The starting design was a 116-residue nanobody set against an Ena/VASP-like protein from a ray-finned fish (Actinopteri). Its structures and binding outcomes, like all those below, were estimated by computation and have not been measured.

Target: MTPKHFARVKPVSSSNDMATDALDFDRMKQEILEEVVRELHKVKDEIIDGPAVQRQVQNGPSSDDVEVQRSEQSICQARASVMVYDDTSKKWVPIKPGQQGFSRINIYHNTANNTFRVVGVKLQDQQVVINYSIVKGLKYNQATPTFHQWRDARQVYGLNFASKEEATTFSNAMLFALNVLSTQDGGNSVTALQFKSRVLQML

Starting nanobody: QVQLVESGGGLVQPRGSLRLSCAASGFTSSGIIDSWYRQAPGKEREMVSTILVSNGYTNYSDSVKGRFTISRDNAKNTVYLHMNSLKPEDTAVYYCNAHTKTSSPWGQGTQVTVSS

Structure prediction before any mutation:
């Protein structure tokens, strides 16, 4: 099962530069450092306001940053193993190294701004393994009845569901989210916080 | 061929109510009907409401929130739009759709006219 025929997700910023092109590692480091400096220059209030609260808009897993906001509610739950495709080994691997097993995966809807995110928490130890903002135009591929995948410019994500019923439940909720986002002009795909999170993940 | 068939439209006075329904005509391969759209003359088609079929979760456009209710009969693959407190601005042709199907055709729609 290879993800390479999977249509690209249309994410903001950092990884259209990473999709098929090798960014020079040193150049990437310099760009990240420049962005950090720029943000520090602008961000006295954000640093004060944002340490824990603002991390909810980040892509990728963070154990500190999964707090459910008051305007969010879960629209589905499903059990799946969260995987990423490792281009070097040509294999699907757990999104966190050494972290095999099932997670409870929610899709949260923020009704205040009509945004959606995928949050996965390991059943065994409650560690957050994924916190992914769903962007407008994301291409969701149901590769098998129990394995679904999508990609952005940095990674290909896979969910290996515990059952076909849970996979169908999740995919229906994902498609619902994408339909809602498709009718929104400039929705969550262009928010400054979402863009900022993706740039930081380049680090 | 599968065709989506909307019904229940008509002429209604302001603050009146209507109930729209939508089902597939033909074979069973219509996809899951889960959404309502509308198009007023000279305007683009806009989403009105959608329902998540697995658990009944709904989303509404701001212009209809609190006044319209989408519901679904899963056994019949039929969706409804209960419209209350109708306004002249709700005048449009209403369409249903199966947005979970990659290429769901549009039906003829049902005209709703709210007289001022």
């Amino acid at each position: 099962m290879t993800p390479k025929h999977f249509a690209r997700v249309k994410p903001v910023s950092s990884s259209n530069d990473m999709a098929t092109d090798a960014l020079d590692f040193d150049r990437m480091k310099q760009e990240i450092l420049e962005e950090v400096v720029r943000e520090l220059h602008k961000v006295k209030d954000e640093i004060i306001d944002g340490p824990a609260v603002q991390r909810q808009v980040q892509n990728g897993p963070s154990s500190d940053d999964v707090e459910v906001q008051r305007s969010e509610q879960s629209i589905c739950q499903a059990r799946a193993s969260v995987m990423v495709y490792d281009d070097t080994s040509k294999k699907w691997v757990p999104i966190k190294p050494g972290q095999q097993g099932f997670s409870r995966i929610n899709i949260y809807h923020n009704t205040a701004n009509n945004t959606f995110r995928v949050v996965g928490v390991k059943l065994q130890d409650q560690q957050v393994v994924i916190n992914y903002s769903i962007v407008k135009g994301l291409k969701y591929n149901q590769a098998t009845p129990t394995f679904h995948q999508w990609r952005d410019a940095r990674q290909v994500y896979g969910l290996n569901f515990a059952s076909k019923e849970e996979a169908t439940t999740f995919s229906n909720a994902m498609l619902f989210a994408l339909n809602v986002l498709s009718t929104q002009d400039g929705g969550n795909s262009v928010t400054a916080l979402q863009f900022k999170s993706r740039v930081l993940q380049m680090l | 061929q599968v065709q989506l068939v909307e019904s229940g439209g008509g002429l209604v006075q302001p603050r009146g109510s209507l109930r729209l329904s939508c089902a597939a005509s033909g074979f069973t391969s219509s996809g899951i009907i889960d959404s309502w759209y509308r198009q007023a003359p000279g305007k683009e088609r806009e989403m009105v409401s959608t329902i998540l079929v697995s658990n009944g979760y709904t989303n509404y456009s701001d212009s209809v929130k609190g006044r319209f209710t989408i519901s679904r009969d899963n056994a019949k693959n039929t969706v409804y739009l209960h419209m209350n407190s109708l306004k002249p601005e709700d005048t449009a042709v209403y369409y249903c759709n199966a947005h979970t199907k990659t290429s769901s055709p549009w039906g003829q729609g049902t005209q709703v006219t709210v007289s001022s």

Numbering is sequential along each chain, not by an antibody scheme. The nanobody lay across a target helix and neighboring strands. In CDR2, Thr50, Leu52, Tyr57 and Asn59 surrounded target Phe176, while Asn55 and Tyr57 hydrogen-bonded to the target's Ile75 backbone and His109, respectively. CDR3 met target Leu175 through His99 and Thr100, and framework Tyr37 and Met47 reached target Asn179 and Thr183.

Trial 1, H99L+K101T, was predicted to diminish binding sharply. His99 had hydrogen-bonded to the backbone of target Leu175 and rested against Asn179, whereas Lys101 had no stable partner. Leucine's side chain cannot form that bond, but the variant could not be placed reliably, and either CDR3 replacement may have been responsible.

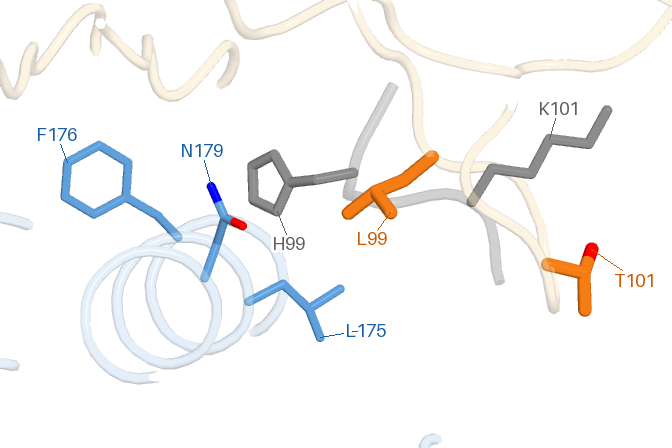
H99L+K101T on the earlier pose near target Leu175, Phe176 and Asn179, with old side chains gray, new ones orange and target residues blue. In every panel, a dashed line is a polar contact in that particular model; only those that persist from model to model count as bonds in the text.

In trial 2, D34M+H99L, the modelled interaction got weaker. The nanobody took a different pose, with Leu99 against target Asn172 and Ala173 and the histidine's hydrogen bond gone. CDR1 position 34 made no lasting contact as either residue.

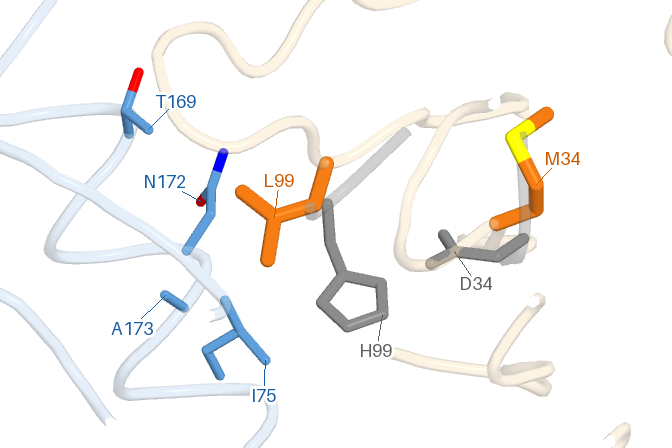
D34M+H99L in the new pose, with the old binder overlaid, near target Ile75, Asn172 and Ala173.

Trial 3, G31I+I33V, was expected to enhance affinity greatly, and it became the parent sequence. Ile33 had lacked a steady contact, but in the shifted pose Val33 nestled against target Leu175 and Phe176. Binder Ile32 gained target Asn172 and Asn59 gained His109, although Leu52 left Ile75. The smaller valine may have let CDR1 settle onto this hydrophobic patch. Ile31 had no regular partner, but it could have helped by shaping the loop.

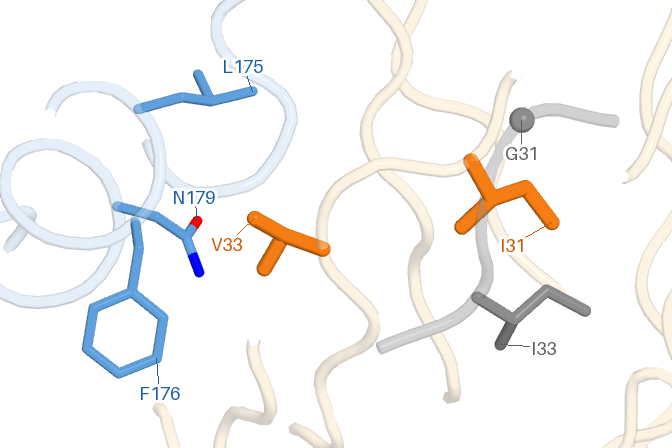
G31I+I33V in the new pose, with the old binder overlaid, beside target Leu175, Phe176 and Asn179.

With V33L+Y57F in trial 4, the nanobody was far less likely to bind, by the model, and no dependable pose emerged. Tyr57 had lain against target Gln73, Ile75, His109 and Phe176, hydrogen-bonding to Gln73 and His109. Phenylalanine keeps the ring but lacks the hydroxyl, a plausible cost, while leucine may have fitted poorly in valine's place.

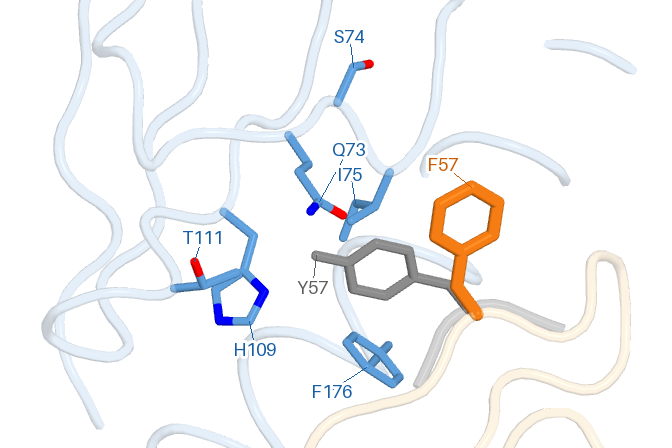
Y57F on the earlier pose, among target Gln73, Ile75, His109 and Phe176.

Trial 5, T58Y+K101Y, left predicted affinity about the same. Lys101 had only grazed target Gln142, whereas Tyr101 leaned on Gln142, Ser171 and Phe195 and hydrogen-bonded to Ser171 and Asn172. The pose shifted, bringing binder Tyr37, Asn97 and Trp106 to target Ser189, and position 58 still just brushed Phe176. The added contacts brought no computed gain, so the parent sequence stayed.

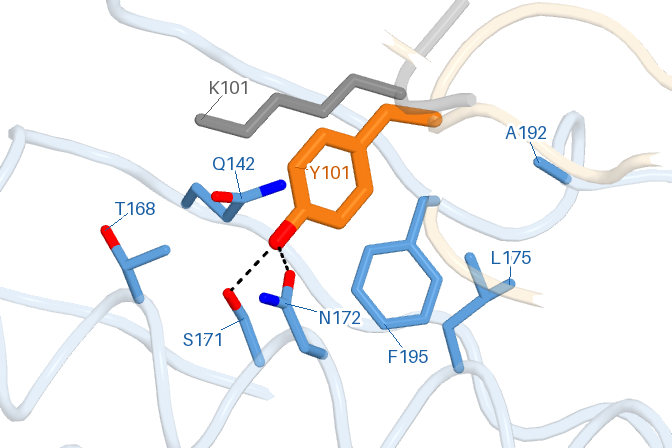
K101Y with target Gln142, Ser171, Asn172 and Phe195.

The calculation strongly disfavored I32T+V33I in trial 6. Ile32 had touched target Asn172 and Leu175, and Val33 had touched Leu175 and Phe176, but neither new residue held a contact. As the pose shifted, binder Leu52 regained target Ile75, while Asn59 lost His109 and His99 lost its bond to Asn179. A smaller, more polar threonine may have loosened CDR1, perhaps together with the longer isoleucine.

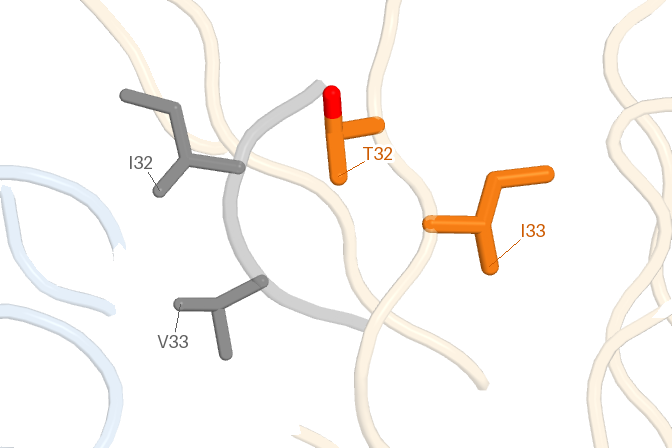
I32T+V33I in the new pose, with the old binder overlaid and no target residue close enough to draw.

V33I+T50S, in trial 7, made little difference to the modelled interaction and was not kept. In a different pose, Ile33 lay against target Ile75 and Phe176, and Ser50 retained threonine's contact with Phe176. Isoleucine at 33 could therefore be accommodated, which suggests that the loss in trial 6 involved Thr32.

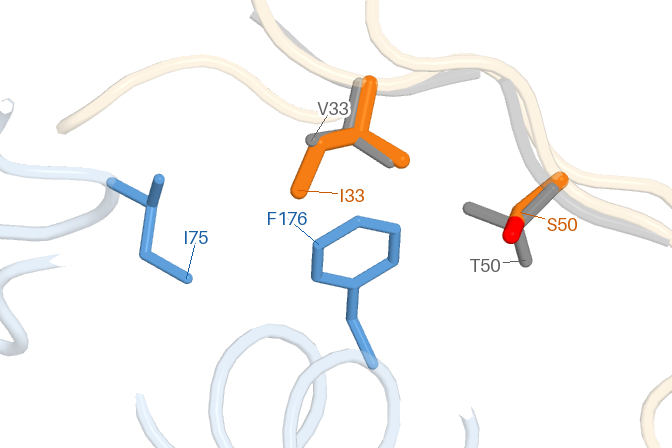
V33I+T50S in the new pose, with the old binder overlaid, beside target Ile75 and Phe176.

Trial 8, V33I+H99Q, was about as likely to bind as the parent sequence, by the model, and did not replace it. The pose again differed, with Ile33 on target Ile75 and Phe176. His99 had bonded to target Asn179, whereas Gln99 bonded to the backbone of Ile75 and Thr169 and touched Ala173. The new polar contacts may simply have offset the old.

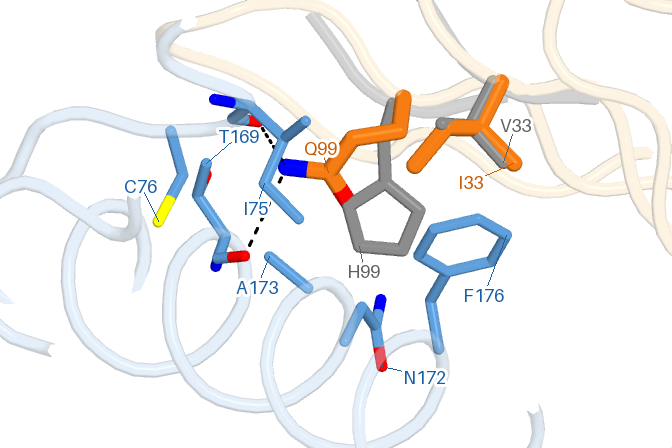
V33I+H99Q in the new pose, with the old binder overlaid, near target Ile75, Thr169, Ala173 and Phe176.

In trial 9, Y57E+H99W was expected to reduce affinity severely, and the model found no convincing placement. Glutamate put a charge where the tyrosine ring had covered target Ile75 and Phe176, and bulky tryptophan replaced the histidine bonded to target Asn179. Either could have disrupted the fit.

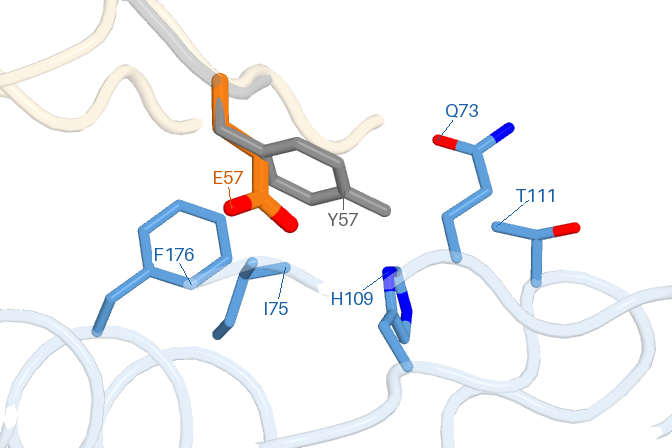
Y57E on the earlier pose, near target Gln73, Ile75, His109 and Phe176.

The modelled interaction got much weaker with L52I+N97Q in trial 10, leaving the pose uncertain. Leu52 had fitted against target Asn172, Ala173 and Phe176. Isoleucine is just as hydrophobic but branches nearer the backbone, so shape may matter here. Asn97 in CDR3 had no stable contact, though an indirect effect of lengthening it cannot be excluded.

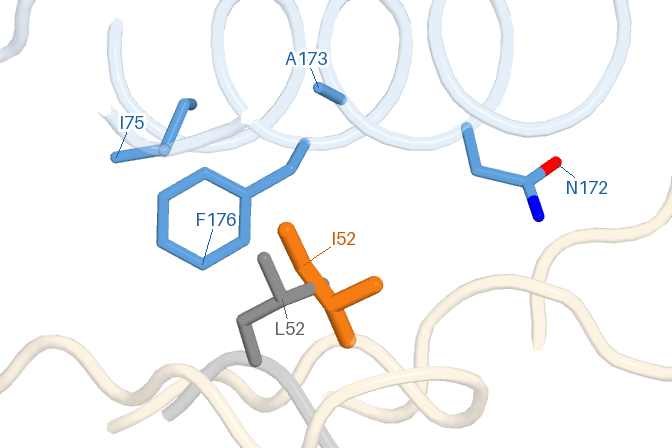
L52I beside target Ile75, Asn172, Ala173 and Phe176.

Trial 11, T50I+L52K, was heavily disfavored by the calculation and gave no trustworthy pose. Both original residues had touched target Phe176. Lysine would bring a charge to this largely nonpolar spot, and isoleucine might crowd a place that threonine or serine could fill.

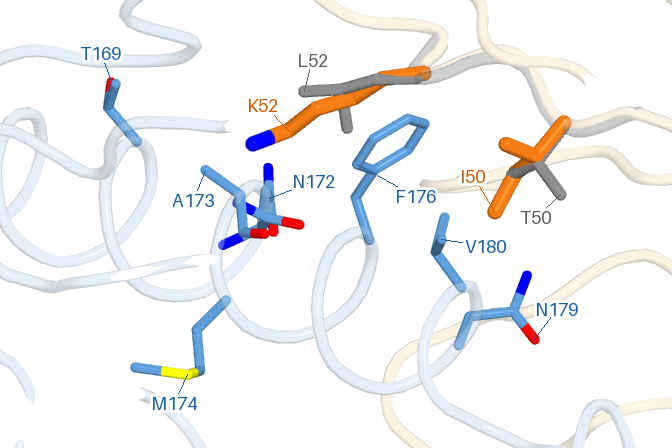
T50I+L52K on the earlier pose, near target Asn172, Ala173, Phe176 and Val180.

For trial 12, L52M+Y57R was predicted to diminish binding. The nanobody adopted another pose, in which Met52 touched target His109 and Arg57 hydrogen-bonded to target Asn114. Both positions had left Phe176, and their flexible new side chains apparently did not make up for the fit of leucine and tyrosine.

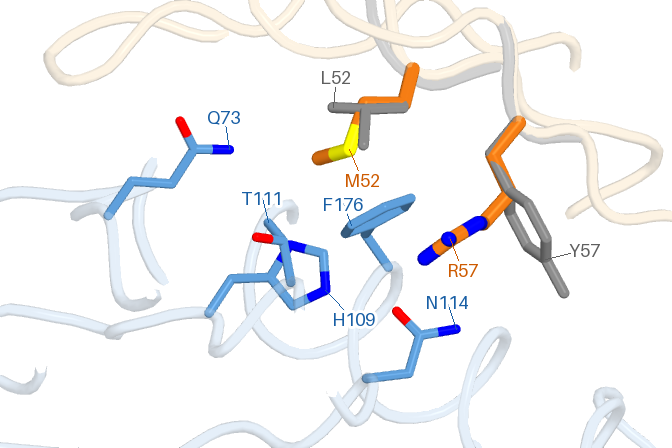
L52M+Y57R in the new pose, with the old binder overlaid, near target His109, Asn114 and Phe176.

Trial 13, N59H+H99L, was predicted to boost binding and became the parent sequence, retaining G31I+I33V. In a shifted pose, His59 kept asparagine's contact with target Val180 but not with His109. Leu99 gave up the hydrogen bond to target Asn179 and only skimmed it and Leu175. These contacts do not explain the gain. H99L had also appeared in two disfavored variants, so its companions or the altered CDR1 probably mattered.

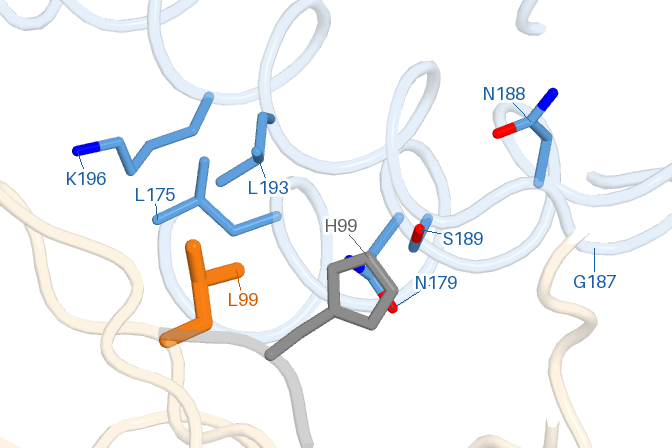
H99L near target Leu175, Asn179, Ser189 and Lys196.

By the model, Y57I+T102D made binding less likely in trial 14. The pose changed, and Ile57 kept none of the tyrosine's contacts, including its hydrogen bond to target His109. In CDR3, position 102 traded glancing contacts with target Lys196 and Leu200 for one with Thr169. Losing the tyrosine seems the likelier cause, though it was not tested alone.

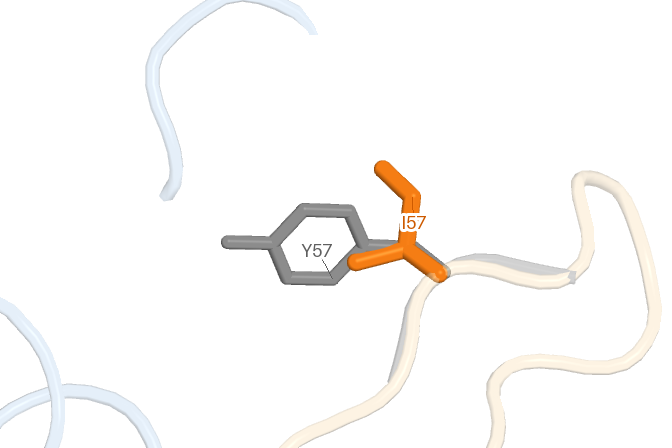
Y57I in the new pose, with the old binder overlaid and no target residue close enough to draw.

Trial 15, L52Y+L99S, was expected to reduce affinity substantially, and its pose could not be established. Tyrosine may have been too large for the space Leu52 occupied against target Asn172, Ala173 and Phe176. Leu99 had touched the target only lightly, but serine could also have contributed.

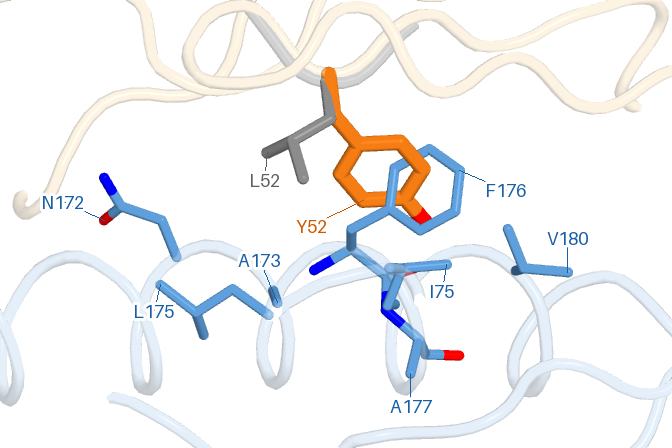
L52Y on the earlier pose, among target Ile75, Asn172, Ala173 and Phe176.

The best design came from trial 13 and carried G31I+I33V+N59H+H99L. It was strongly favored over the start by the calculation, with a confidently modelled interface.

Final nanobody: QVQLVESGGGLVQPRGSLRLSCAASGFTSSIIVDSWYRQAPGKEREMVSTILVSNGYTHYSDSVKGRFTISRDNAKNTVYLHMNSLKPEDTAVYYCNALTKTSSPWGQGTQVTVSS

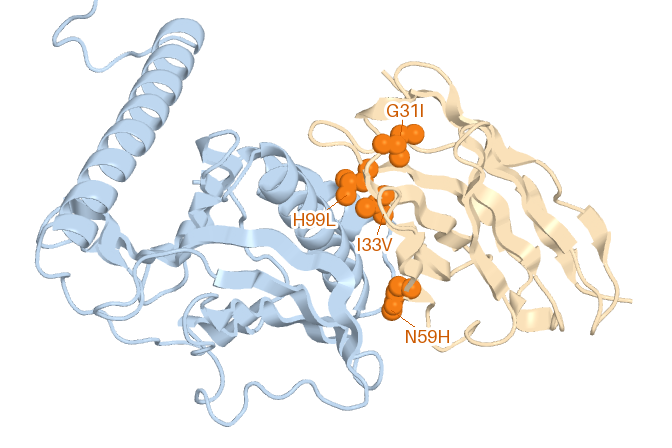
The whole final complex, with the target pale blue, the binder pale orange and the side chains that differ from the start as orange spheres.

The predictions favored a binder that enclosed target Phe176, using Val33, Thr50, Leu52 and Tyr57. They preferred a compact hydrophobic residue at 33, though isoleucine was tolerated in other poses, a small side chain at 50, leucine's shape at 52, and a ring with a hydroxyl at 57 to cover target Ile75 and bond to His109. Around this core, binder Ile32 met target Asn172, Asn55 bonded to the Ile75 backbone, His59 met Val180, and Tyr37 and Met47 covered Thr183. At the edge, CDR3 Lys101 and Ser104 reached target Gln142 and Lys196, while the preference at 99 depended on context.

The calculations argued against making position 32 smaller and polar, and against charge or altered shape at 52 and 57, where every variant fared worse. Because all replacements came in pairs, these preferences remain inferences. Extra contacts at the edge did not in themselves improve predicted binding, so the fit around target Phe176 is the first thing to preserve.